Substitutions in a minibinder against a Chloroflexota dihydrofolate reductase

Target, dihydrofolate reductase from Chloroflexota: MISLIVATDEKGGIGKDNRLPWHLRSDLKRFKVLTMGHHLVMGRRTFETIGKLLPGRIMVVVTRNTAYHPKGCIVVNSLEAAIDIAKNNQETEVFVIGGGEIFKQAIDIADKVYLTTVHAEVNADVFFPKLDPSKWKLLWSERTASGEQDDFESDFKILLRNN

Starting minibinder, 79 residues: MSEKERVFYDYFQTMIRNAIRSGEADHFAFVEELYLRPEGMREAFREELREVARELEAAIPGFPEDAQRAARRLLALLR

Here is the predicted structure of the unmutated complex.
Amino acid sequence: MISLIVATDEKGGIGKDNRLPWHLRSDLKRFKVLTMGHHLVMGRRTFETIGKLLPGRIMVVVTRNTAYHPKGCIVVNSLEAAIDIAKNNQETEVFVIGGGEIFKQAIDIADKVYLTTVHAEVNADVFFPKLDPSKWKLLWSERTASGEQDDFESDFKILLRNN
Amino acid sequence: MSEKERVFYDYFQTMIRNAIRSGEADHFAFVEELYLRPEGMREAFREELREVARELEAAIPGFPEDAQRAARRLLALLR
Repeated sequence: MISLIVATDEKGGIGKDNRLPWHLRSDLKRFKVLTMGHHLVMGRRTFETIGKLLPGRIMVVVTRNTAYHPKGCIVVNSLEAAIDIAKNNQETEVFVIGGGEIFKQAIDIADKVYLTTVHAEVNADVFFPKLDPSKWKLLWSERTASGEQDDFESDFKILLRNN
Repeated sequence: MSEKERVFYDYFQTMIRNAIRSGEADHFAFVEELYLRPEGMREAFREELREVARELEAAIPGFPEDAQRAARRLLALLR
């Protein structure tokens, strides 16, 4: 199972100036529980934005920079190589977590999308690819109100690829 | 069971199993909150969740005390 997991604004925006443009603790809790014990595949910039190793997850960084060897993660030179490592480690569900370039590559091979839509517009400069409704079926949706933990109201969605 | 119901069941089952894998109290608390949301189809899956409820019950003795308490609250809702 190849899954994408992402939070976007209402226009598909995922970042501004290499930063997360919102604070959603409920979505971070969901992300943590959902990804626990799995491989997380990401680009170099996303790894550096996270800025730490995520406990209980196997972090796989995709970069063509052969000198890039951060401690405690797996480094590969392609999305395909990242997925192959996950399969060789008996992974049942690999999570692609960003950024925009890695999502663009992964959308054509992914089976599932976990999509949080944040009810905001933040003038993003990095975007999640458009989901073609002829290829992707919305099967689950739930709403989380704004409050002390979340800056904005959001919808969490599960989409599956059509065969 | 519908495709929508299957997707939701798989999501809940995955969340419970991942919480068992972590053994963290706040993971069990999050899954409890998710189960109690009105959007959940929890009554439609009670029988199907019995296997994962048995897995949770069997794992509880191995957790720290705070995680055991949180896991027992979740287990009580699955029965």

The site on the target joins a helix bearing Lys29, Arg30, Lys32, Val33 and Leu34, the following loop with Met36 and Gly37, and strands bearing Lys137, Leu139, Trp140, Glu142, Phe156, Ile158 and Leu160. The binder's first helix runs across these elements, its second lies against the target helix, and its third reaches Trp140. All structures are models, and all binding effects are predicted by scoring them, not measured. Each design is compared with the parent sequence, the best one up to that point.

(1) F8A/N18R is predicted to bind far more weakly. In the binder's first helix, Phe8 rests on target Trp140, and Asn18 hydrogen-bonds to the backbone of target Val33 and Leu34. Alanine removes the aromatic ring, while arginine puts a long, charged chain close to that backbone. Either could be responsible, and the variant cannot be reliably placed on the target.

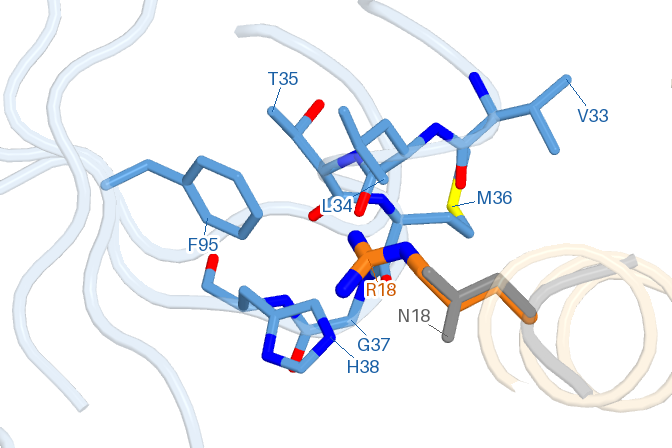
N18R, with the variant laid onto the parent's pose near target Val33, Leu34 and Met36; the old side chain is gray, the new one orange and the target's residues blue. In every panel, a dashed line is a polar contact in that particular model; the text follows the consensus of the predictions, so the two can differ.

(2) With E3G/R21K, computed binding goes down sharply. Near opposite ends of the binder's first helix, Glu3 forms a salt bridge with target Lys137 and touches Leu139, and Arg21 lies against target Gly37. Glycine gives up the charge and favors helices less, whereas lysine stays positive but lacks the guanidinium group. No dependable model of the complex emerges, and the two effects cannot be separated.

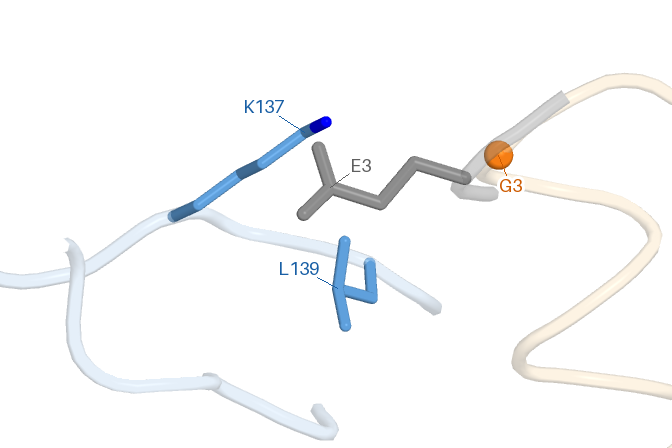
E3G beside target Lys137 and Leu139.

(3) E3A/F8N is far inferior by the score, and its position on the target is uncertain. Alanine suits a helix but cannot pair with target Lys137, and polar asparagine is a poor replacement for a ring against target Trp140. Binder Glu3 and Phe8 both appear useful, although neither has been changed alone.

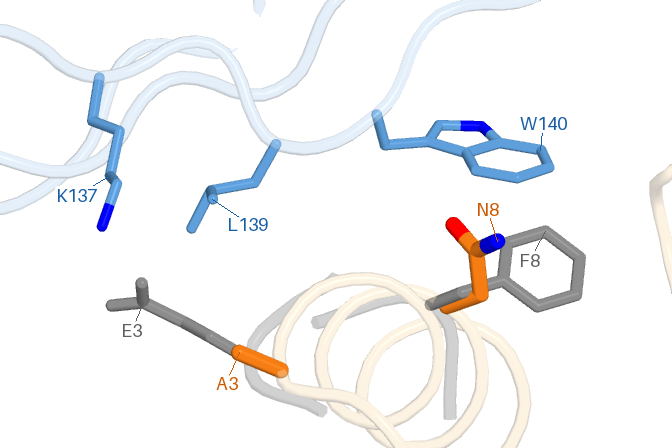
E3A/F8N laid onto the parent's pose, near target Lys137, Leu139 and Trp140.

(4) S22V/H27F is predicted to destabilize the complex. Val22, in the binder's first helix, keeps serine's contact with target Met36 and adds Lys32. Phe27, in the second, keeps histidine's contacts with target Lys32 and Val33 and adds Lys29. Meanwhile, binder Arg21 shifts from target Gly37 to Met36, and binder Met41 leaves Trp140. The greater hydrophobic bulk may fit poorly beside the lysines.

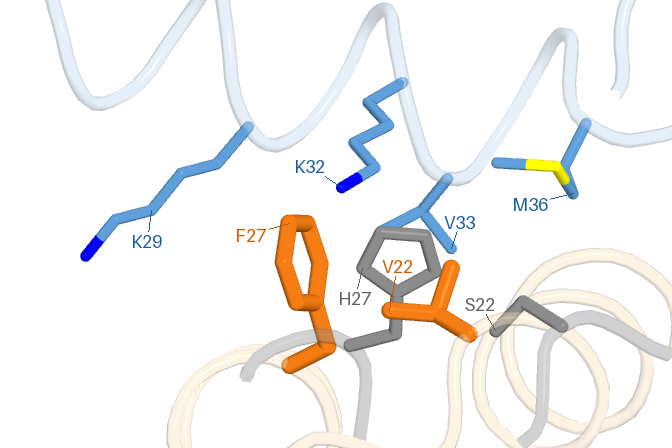
S22V/H27F among target Lys29, Lys32, Val33 and Met36.

(5) F45V is predicted to bind better and becomes the parent sequence. Neither side chain at this position in the binder's third helix makes lasting contact with the target, so the effect is presumably indirect, perhaps through the packing of the helices. Binder Tyr11 now reaches target Trp140 and binder Arg37 hydrogen-bonds to the backbone of target Arg143, while binder Ser22 loses Met36.

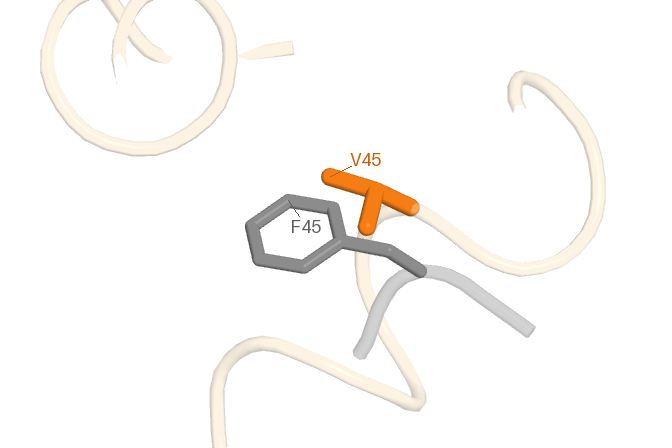
F45V, with no target residue close enough to be drawn.

(6) For L34T/P38Y, computed binding goes down. Binder Leu34, in the second helix, only grazes target Arg30 and Glu142, and threonine retains just the latter. In the following loop, Pro38 has no persistent partner, whereas Tyr38 lies against target Trp140 and hydrogen-bonds to Glu142. Binder Ser22 regains target Met36, but binder Met15 loses target Leu34. Threonine's weak helix preference may offset the new contacts, though the pair leaves the cause open.

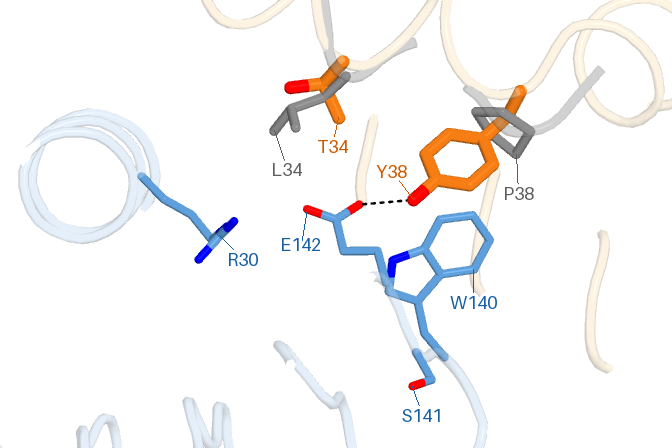
L34T/P38Y near target Arg30, Trp140 and Glu142.

(7) V31F is predicted to bind much worse, with no trustworthy arrangement of the two chains. Val31, in the binder's second helix, makes only marginal contact with target Val33. A phenyl ring probably needs more room than is available, and may crowd the interface or the binder's own core.

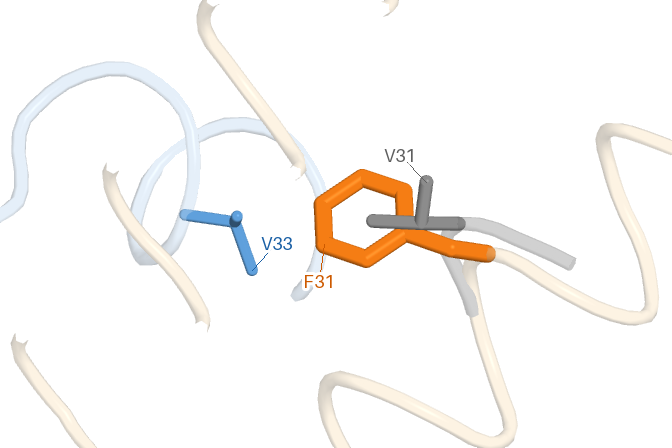
V31F beside target Val33.

(8) L34M/R37N is inferior by the score. Binder Met34 touches target Arg30 and Glu142 as lightly as leucine does. At the end of the same helix, Arg37, despite the like charge of nearby target Arg30, forms a salt bridge with Glu142 and a hydrogen bond to the Arg143 backbone. The shorter, neutral asparagine merely brushes target Trp140 and Glu142. The lost polar bonds are the likelier cause, although neither substitution is isolated.

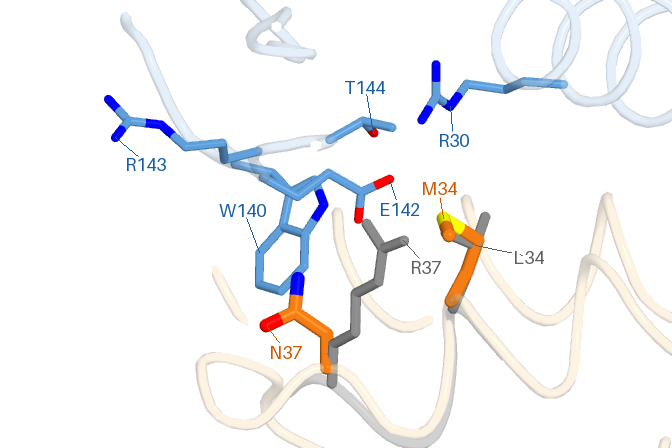
L34M/R37N near target Arg30, Trp140, Glu142 and Arg143.

(9) V7I is predicted to bind more weakly. Val7, in the binder's first helix, sits in the hydrophobic patch of target Leu139, Ile158 and Leu160. Isoleucine, one methylene larger, loses Leu160, although binder Ser22 recovers target Met36. The patch seems to select for shape as well as hydrophobicity.

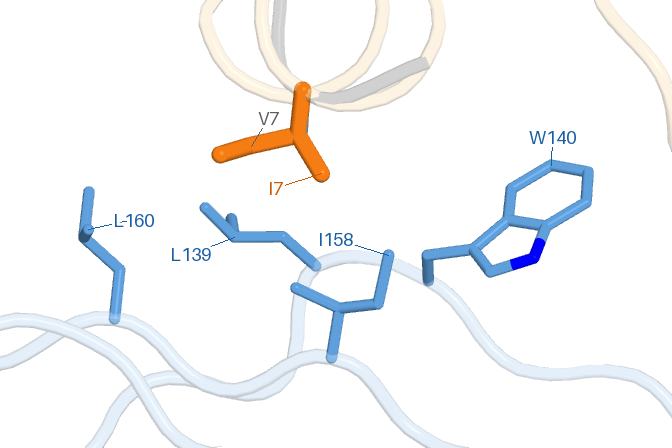
V7I against target Leu139, Ile158 and Leu160.

(10) D26E leaves computed binding essentially unchanged and is not retained. Asp26, in the binder's second helix, just reaches target Lys29, and glutamate finds no consistent partner. With the charge conserved and so little contact lost, the indifference is plausible.

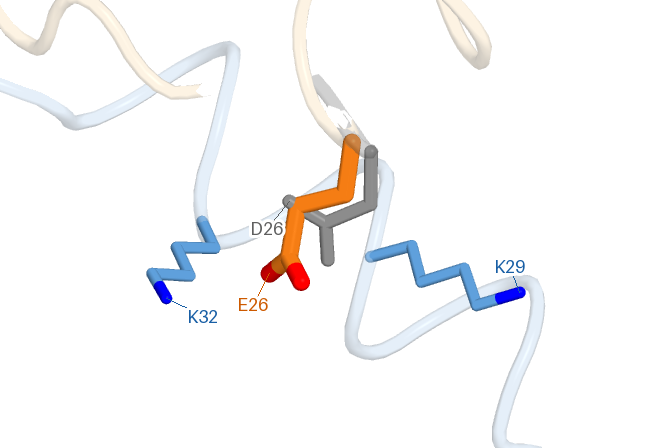
D26E near target Lys29 and Lys32.

(11) H27Y is predicted to destabilize the complex greatly. Like histidine, the binder's tyrosine lies against target Lys32 and Val33, and binder Lys4 and Phe30 even gain target Leu139 and Ser26, respectively. The contacts do not explain the result. Together with design 4, it suggests that larger aromatic rings are unsuited to this position.

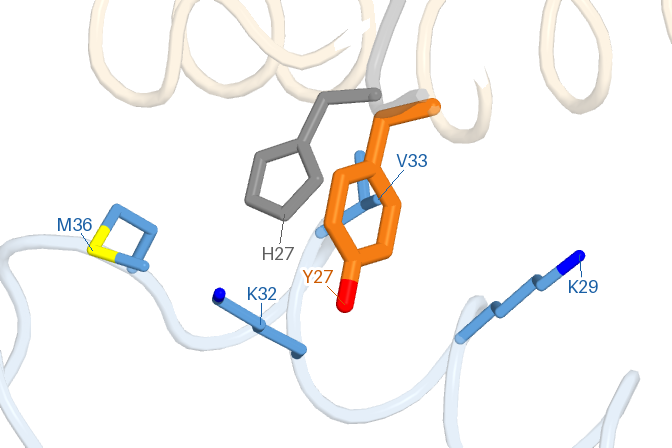
H27Y among target Lys29, Lys32, Val33 and Met36.

(12) N18I is far inferior by the score and yields no convincing bound model. In the parent sequence, binder Asn18 hydrogen-bonds to the backbone of target Val33 and Leu34 and touches Met36. Isoleucine cannot make those bonds, and its branched side chain may crowd the end of the target helix.

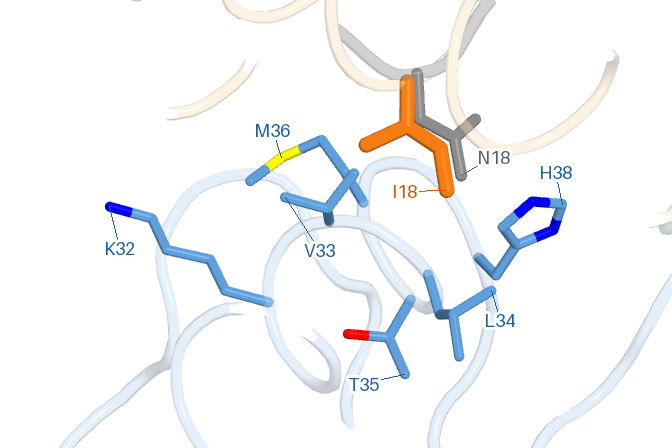
N18I laid onto the parent's pose, near target Val33, Leu34 and Met36.

(13) L34R is predicted to bind about as well as the parent sequence, which is kept. In place of leucine's glancing contacts, binder Arg34 forms a salt bridge with target Glu142 but also approaches target Arg30. Attraction and repulsion may roughly cancel.

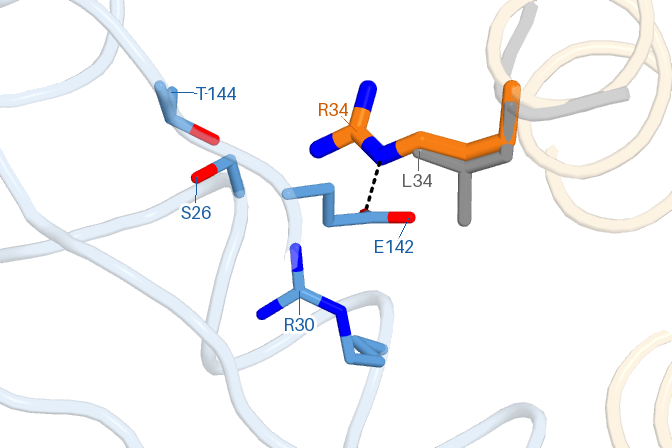
L34R near target Arg30 and Glu142.

(14) N18G/P38Y is predicted to bind far more tightly and becomes the parent sequence, with F45V retained. Binder Gly18 gives up the hydrogen bonds to the target backbone and only skims Val33 and Met36, while binder Tyr38 again meets target Trp140 and hydrogen-bonds to Glu142. Binder Tyr11 gains packing with target Arg30 and Glu142, and Thr14 with target Leu34. At the edge, binder Arg21 loses target Gly37, binder His27 loses Lys32, and the salt bridge from binder Glu24 to Lys32 breaks.

Glycine may let the first helix settle closer, which would make bulk a better explanation than lost hydrogen bonds for designs 1 and 12. Since P38Y also occurs in the inferior design 6, and N18G is never tested alone, the gain belongs to the pair.

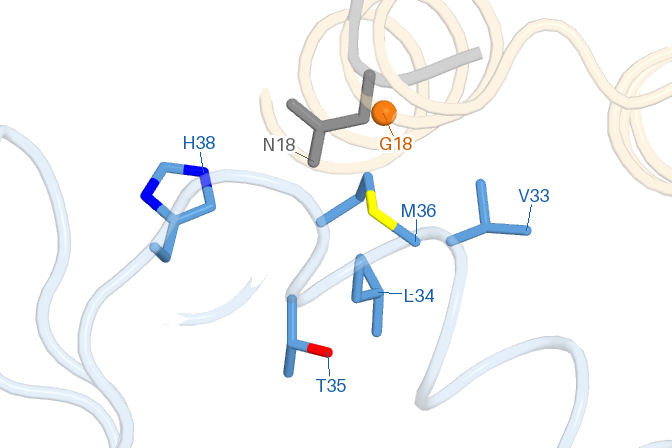
N18G near target Val33, Leu34 and Met36.

(15) K4R makes no appreciable difference by the score and is not carried forward. In the binder's first helix, lysine and arginine both lie against target Trp140, as long, positive side chains readily do with aromatic rings. A new salt bridge between binder Asp10 and target Lys112 brings no evident benefit.

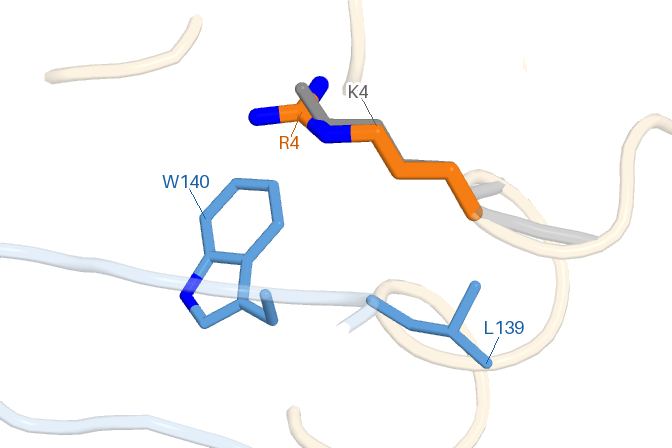
K4R beside target Leu139 and Trp140.

(16) With K4R/M15L, computed binding stays about level, and the parent sequence stands. Binder Arg4 again rests on target Trp140. Further along the helix, Leu15 covers target Val33 and Leu34 as methionine does, while binder Tyr11 loses its packing with Glu142. Since K4R alone is neutral, the similarly sized, hydrophobic leucine appears to be tolerated.

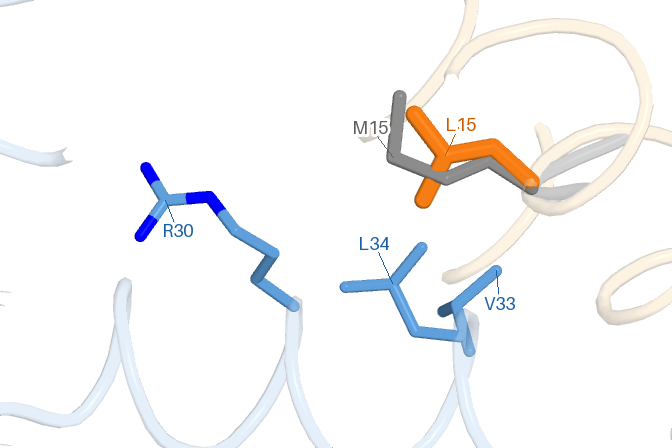
M15L near target Arg30, Val33 and Leu34.

The best sequence overall is design 14, which carries N18G/P38Y/F45V and is predicted to bind far better than the starting minibinder, with a confidently modelled interface.

Final minibinder: MSEKERVFYDYFQTMIRGAIRSGEADHFAFVEELYLRYEGMREAVREELREVARELEAAIPGFPEDAQRAARRLLALLR

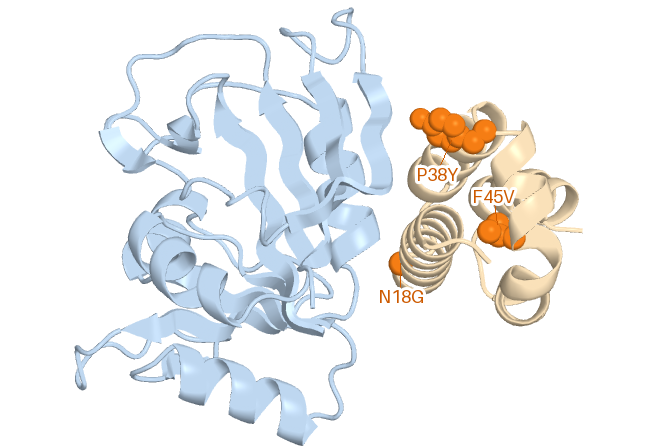
The whole final complex, with the target pale blue, the binder pale orange and the side chains that differ from the start as orange spheres.

The predictions favor a binder whose first helix fits closely across the target's hydrophobic surface. Valine at binder position 7 suits target Leu139, Ile158 and Leu160, and methionine or leucine at 15 suits target Val33 and Leu34. Binder Tyr11, never varied, occupies the center, packing against target Leu34, Trp140, Phe156 and Ile158 and hydrogen-bonding to Arg30 and Glu142. Target Trp140 is also surrounded by binder Phe8, Tyr38, Met41 and a lysine or arginine at 4, while an acidic residue at binder position 3 complements target Lys137. The largest predicted gain pairs glycine at 18 with tyrosine at 38, on a background with valine at 45.

The predictions argue against bulky side chains at binder position 18, larger rings at 27, phenylalanine at 31 and even isoleucine at 7. Removing Glu3, Phe8 or Arg37 is also disfavored, though only on the evidence of paired substitutions. An added salt bridge or contact does not by itself improve computed binding to this target, and the fit of the helices as a whole appears to matter more.